Replacements in an antibody Fv against the CptAB antitoxin

The target was the succinate dehydrogenase flavin-adding protein, antitoxin of the CptAB toxin-antitoxin system, from a Hyphomicrobiales bacterium.

Target sequence (residues named without a prefix): MIKNLPDTQNRRKRVLWRARHRGMKEMDLMLGRYAEQNLAGMNEAQLTEFETILEVSDALLLDWLTGKSETPDDFQTVMFTQIKSQSFLTSDYKKL

Starting Fv (heavy chain H: and light chain L:, each numbered sequentially): VH: QVQLVQSGPEVKKPGTSMKISCKASGFTLTNRAIQWVRQARGQRLEWIGWIIFNPGTPNYAQKFQERVTITRDMSTSTAYMELSSLRSEDTAVYYCAAEGYPGFAFGYWGQGTLVTVSS VL: DIQMTQSPSSLSASVGDRVTITCRASQSVRKNLNWYQQKPGRAPKLLIYAATSLQSGVPSRFSGSGSGTDFTLTISSLQPEDFATYYCQQDYKLPLTFGQGTKLEIK

All structures and binding changes here were computed, not measured.

1. The predicted binding change for H:Y101T with L:K93T was a large decrease. In the parent, here the starting design, H:Tyr101 lay against Gly41, while L:Lys93 formed a salt bridge with Asp73 and touched Thr77. The threonines removed both a ring and a charge, but the variant could not be placed reliably, and neither replacement could be blamed alone.

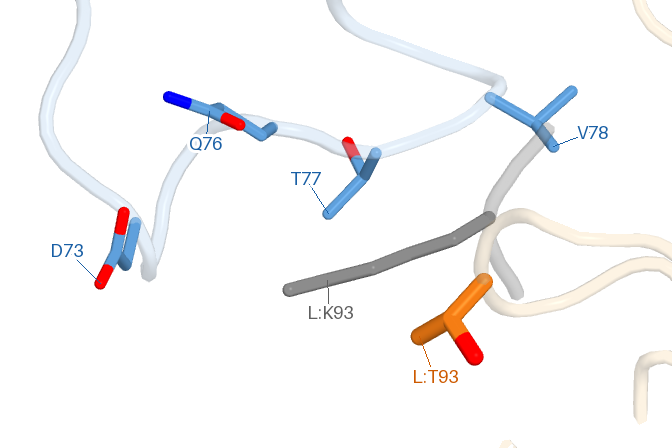
L:K93T near Asp73, Gln76 and Thr77, with the old side chain grey, the new one orange and target residues blue. Dashes in these pictures mark polar contacts in a single prediction; a bond that most other predictions lack is treated as absent in the text.

2. Introducing L:Y92L gave tighter predicted binding, and this design became the parent. Like the tyrosine, L:Leu92 rested on Thr77 and made a backbone-to-backbone hydrogen bond with Val78. The ring seemed dispensable, though these unchanged contacts did not explain the gain.

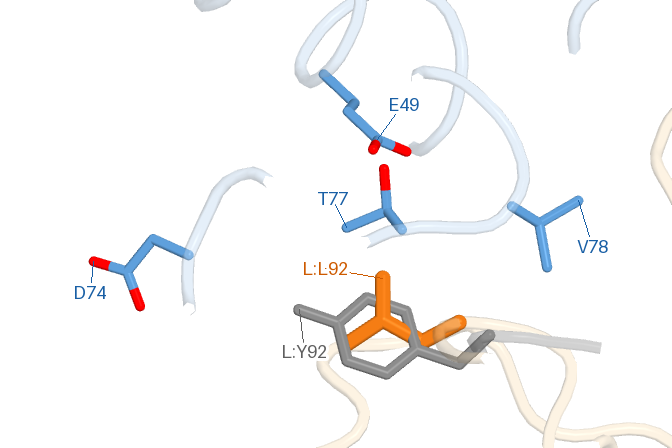
L:Y92L beside Thr77 and Val78 of the target.

3. Under H:W50S, interaction with the target was predicted to be disfavoured. H:Trp50 in CDR-H2 had covered Val78, Thr81 and Gln82, whereas serine made no lasting contact. H:Pro55 also shifted from Phe88 to Ser85. Serine was probably too small to span that helical face.

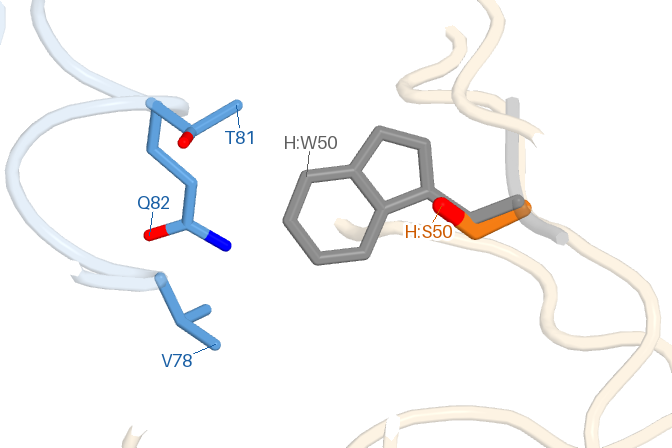
H:W50S with target residues Val78, Thr81 and Gln82.

4. The computed outcome for H:R32K with H:E99L, compared with the parent, was a loss. Neither residue at H:32 engaged the target consistently. H:Glu99 had hydrogen-bonded to Gln82, which leucine only grazed, and H:Pro55 left Phe88. The missing hydrogen bond was a plausible cause, although this round did not separate the replacements.

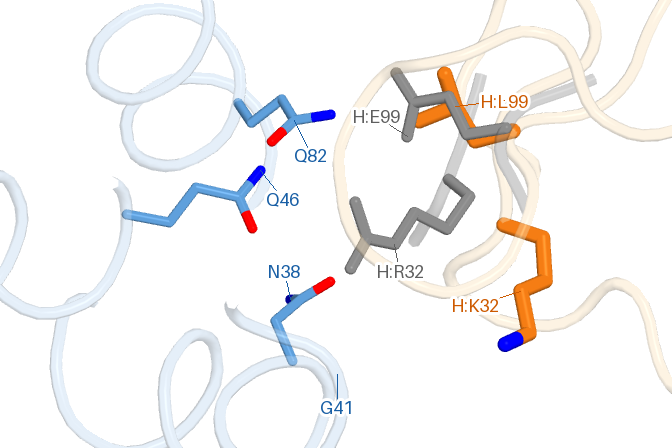
H:E99L and H:R32K with target residues Asn38, Gly41, Gln46 and Gln82.

5. When L:D91F was applied, binding was predicted to weaken sharply. L:Asp91 had only brushed Val78, yet phenylalanine left no trustworthy model of the complex. Direct contacts did not explain this; the bulky ring may have disturbed the surrounding antibody loops.

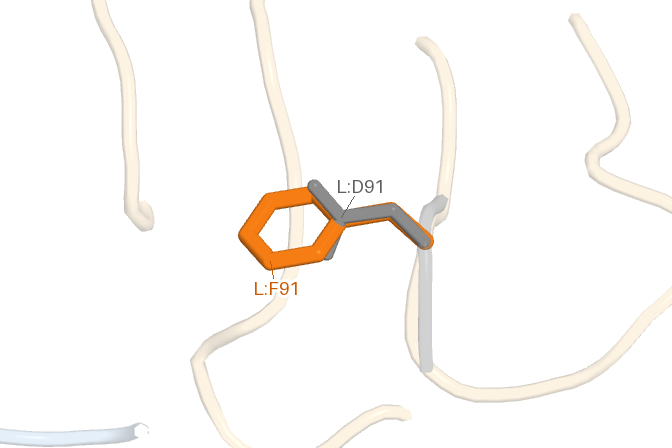
L:D91F, with no target residue near enough to be drawn.

6. For H:P55M with H:E99K, the modelled change in binding was a steep decrease. The parent had H:Pro55 against Phe88 and Leu89, and H:Glu99 bonded to Gln82, while the variant's placement was uncertain. Lysine reversed the charge and could not accept a hydrogen bond, which may have mattered, but so may the methionine.

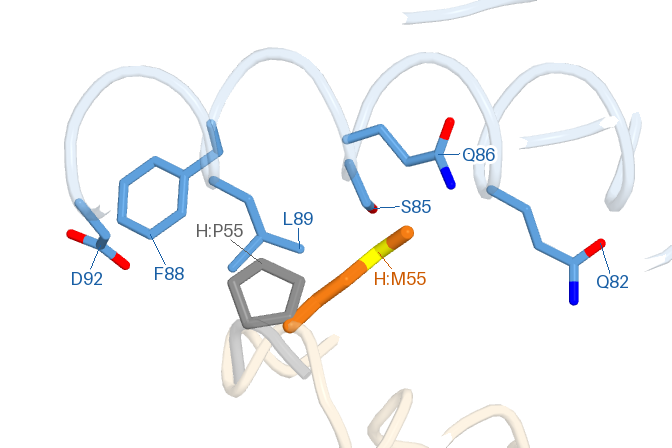
H:P55M near Ser85, Phe88 and Leu89 of the target.

7. Introducing H:T30P with H:G103P produced tighter predicted binding, and both were carried forward. Position H:30 had no stable target contact before or after. H:Gly103 had hydrogen-bonded to the Gly41 backbone; proline instead sat against Gly41 and bonded to Gln46 through its own backbone. H:Pro55 lost Phe88. Proline may have stiffened CDR-H3 in a useful shape, but the credit belonged to the pair.

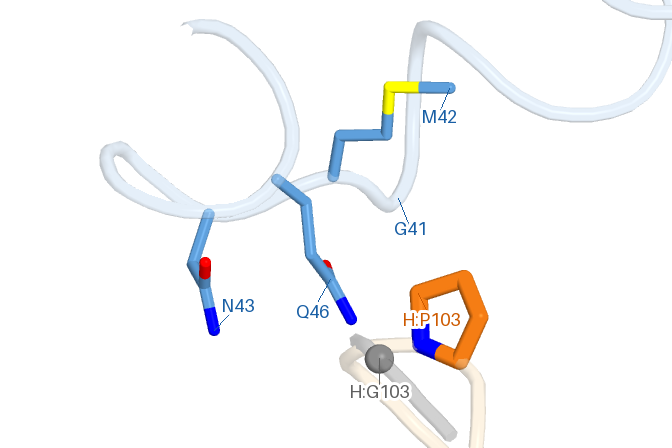
H:G103P beside target residues Gly41, Met42, Asn43 and Gln46.

8. With L:D91E, the modelled interaction was disfavoured. Glutamate skimmed Val78 just as aspartate had, but H:Pro103 lost its bond to Gln46, and H:Phe104 came away from Val78 and Met79. Together with round 5, this suggested that extra bulk at L:91 unsettled CDR-H3, even with the charge preserved.

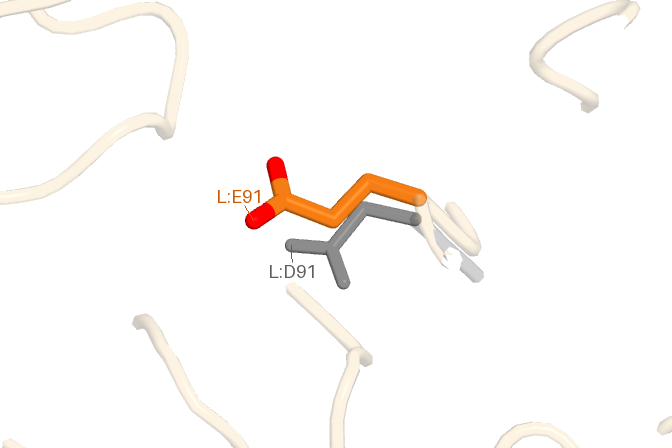
L:D91E, with no target residue within drawing range.

9. Against the parent, the predicted outcome for H:Y101W was a wash, so tyrosine stayed. Tryptophan kept the contact with Gly41 and also reached Ala40. Covering more of this patch of small residues apparently added little.

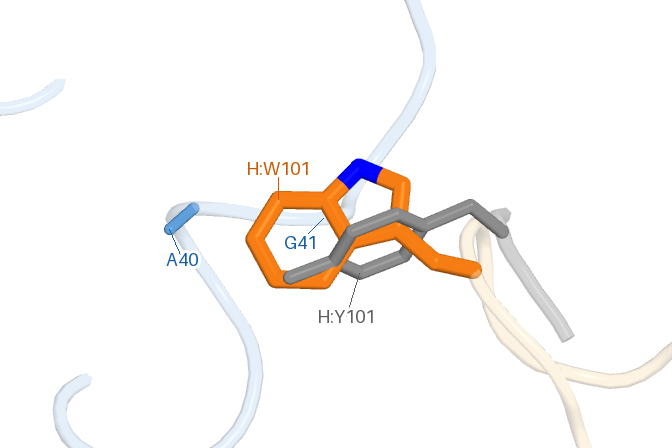
H:Y101W with Ala40 and Gly41 of the target.

10. Once H:N59Y and L:K93T were applied, binding was expected to weaken greatly. H:Asn59 had touched the target's Leu96, and L:Lys93 had combined its Asp73 salt bridge with hydrogen bonds to the Asp73 and Gln76 backbones. No dependable arrangement emerged for the variant. Sharing L:K93T with round 1 pointed to the lost lysine, although that replacement was never tested alone.

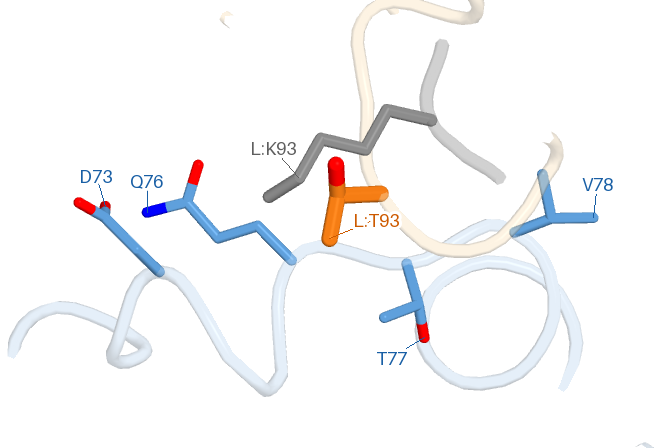
L:K93T with target residues Asp73, Gln76, Thr77 and Val78.

11. The computed binding change for H:F104K was a large decrease. H:Phe104 had nestled against Val78, Met79 and Gln82, and with lysine the complex could not be modelled with confidence. This largely hydrophobic patch probably suited a ring far better than a charge, which would be costly to bury.

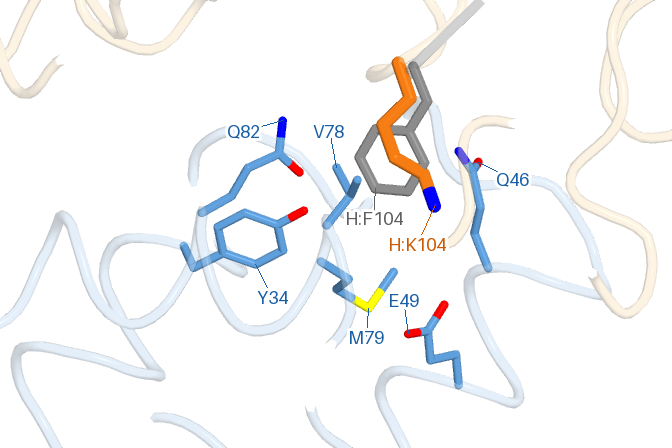
H:F104K among target residues Gln46, Val78, Met79 and Gln82.

12. Introducing H:P103N led to looser predicted binding. Asparagine gave up proline's contact with Gly41 and backbone bond to Gln46, keeping only a glancing touch on Gln46. H:Pro102 picked up Gly41 without making up the difference. This fitted the idea that a rigid residue at H:103 helped position the loop.

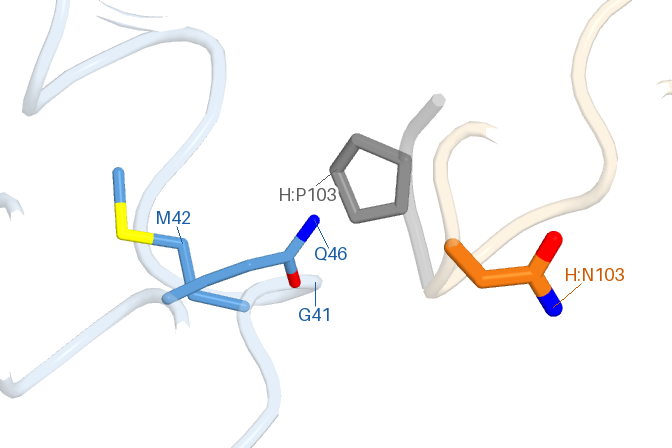
H:P103N near Gly41, Met42 and Gln46 of the target.

13. Under L:L94M, the computed interaction was disfavoured. Leucine had touched both Val78 and Thr81, while methionine kept only Val78. L:Arg30 also lost its hydrogen bond to the Asp74 backbone, and L:Leu92 parted from Thr77. Branched leucine seemingly seated the light chain better than the longer, more flexible methionine.

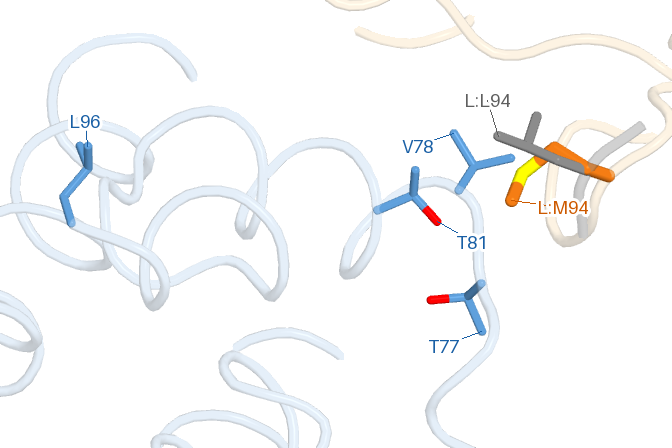
L:L94M with target residues Thr77, Val78 and Thr81.

14. The predicted outcome for L:Y49T, relative to the parent, was a gain, and the replacement was kept. This framework tyrosine had only grazed Asn43, and threonine made no persistent contact. H:Pro103 gained packing against Gln46, while H:Ile52 left Gln82 and L:Arg30 lost a salt bridge with Glu49. The smaller residue may have let CDR-H3 settle, but these mixed changes offered no clear explanation.

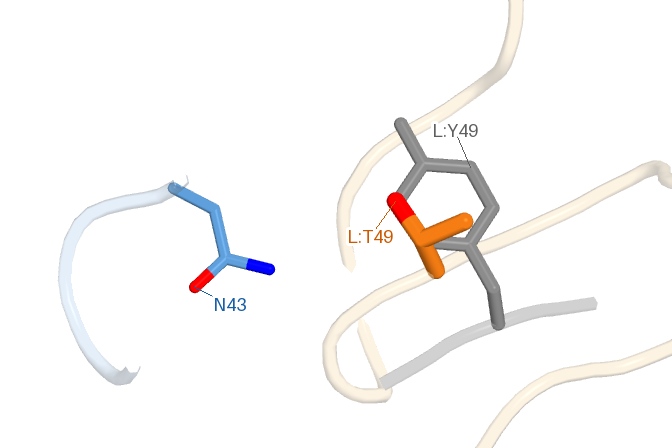
L:Y49T beside Asn43 of the target.

15. When H:E99D was applied, binding was predicted to weaken. Aspartate kept the charge but scarcely reached Gln82, losing the hydrogen bond. H:Pro103 also lost its packing against Gln46, and L:Lys93 its bond to the Gln76 backbone. This single replacement suggested that glutamate's reach mattered, and it agreed with rounds 4 and 6.

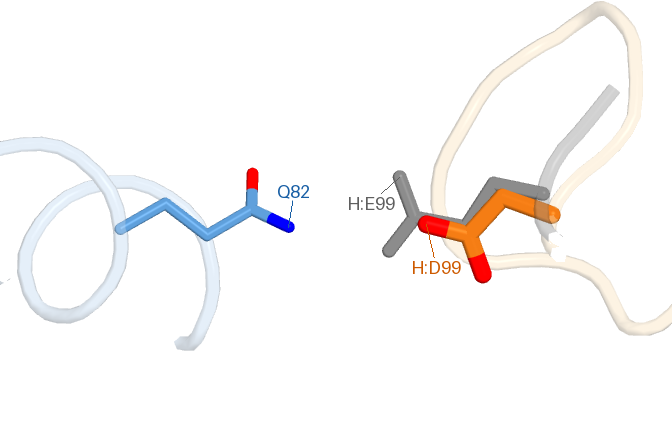
H:E99D with Gln82 of the target.

16. For H:P55L, the predicted binding change was essentially none, and the parent stayed. Proline had just brushed Ser85, whereas leucine lay against Ser85 and Gln86. Meanwhile H:Asn31 lost its hydrogen bond to Gln37 and H:Phe104 its contact with Gln46, perhaps cancelling the local benefit.

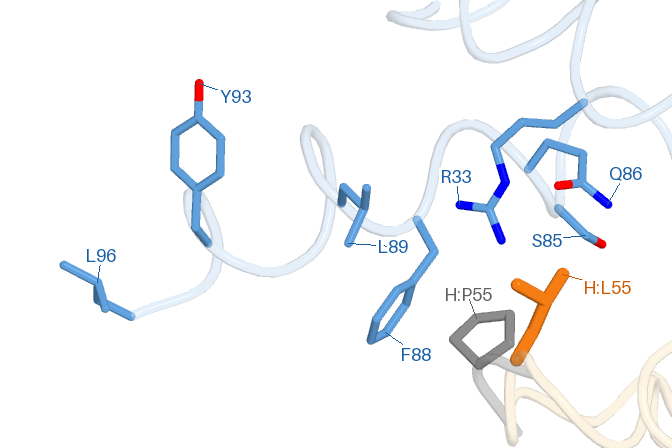
H:P55L near target residues Ser85, Gln86, Phe88 and Leu89.

The best design carried H:T30P, H:G103P, L:Y49T and L:Y92L. It was predicted to bind far better than the start, with a confidently modelled interface.

Final sequence: VH: QVQLVQSGPEVKKPGTSMKISCKASGFTLPNRAIQWVRQARGQRLEWIGWIIFNPGTPNYAQKFQERVTITRDMSTSTAYMELSSLRSEDTAVYYCAAEGYPPFAFGYWGQGTLVTVSS VL: DIQMTQSPSSLSASVGDRVTITCRASQSVRKNLNWYQQKPGRAPKLLITAATSLQSGVPSRFSGSGSGTDFTLTISSLQPEDFATYYCQQDLKLPLTFGQGTKLEIK

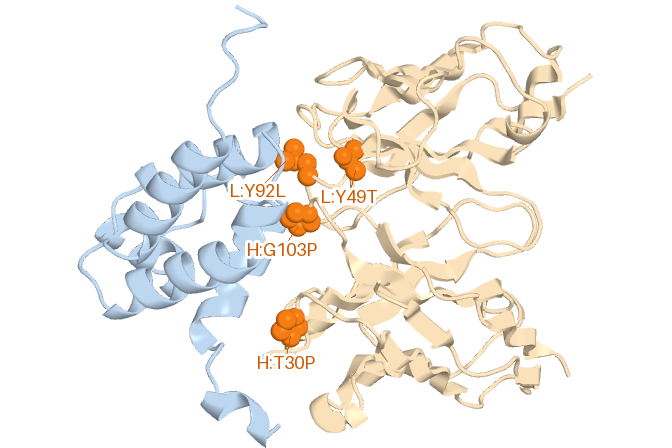
The final complex, with the target pale blue, the binder pale orange and side chains that differ from the start as orange spheres.

Overall, the predictions favoured hydrophobic cover for the target helix from Val78 to Gln82: aromatic rings at H:50 and H:104, and leucine at L:94, with another leucine at L:92 beside Thr77. Around that core they favoured glutamate at H:99, long enough to bond to Gln82, and probably lysine at L:93 facing Asp73. Near Gly41 and Gln46 they preferred proline at H:103, accepted tyrosine or tryptophan at H:101, and liked the smaller threonine at L:49.

The predictions argued against shrinking H:Trp50, putting a charge at H:104, shortening H:Glu99 or enlarging L:Asp91. Even conservative replacements at L:91, L:94 and H:99 cost predicted binding, while extra contacts from H:55 or H:101 brought no computed gain.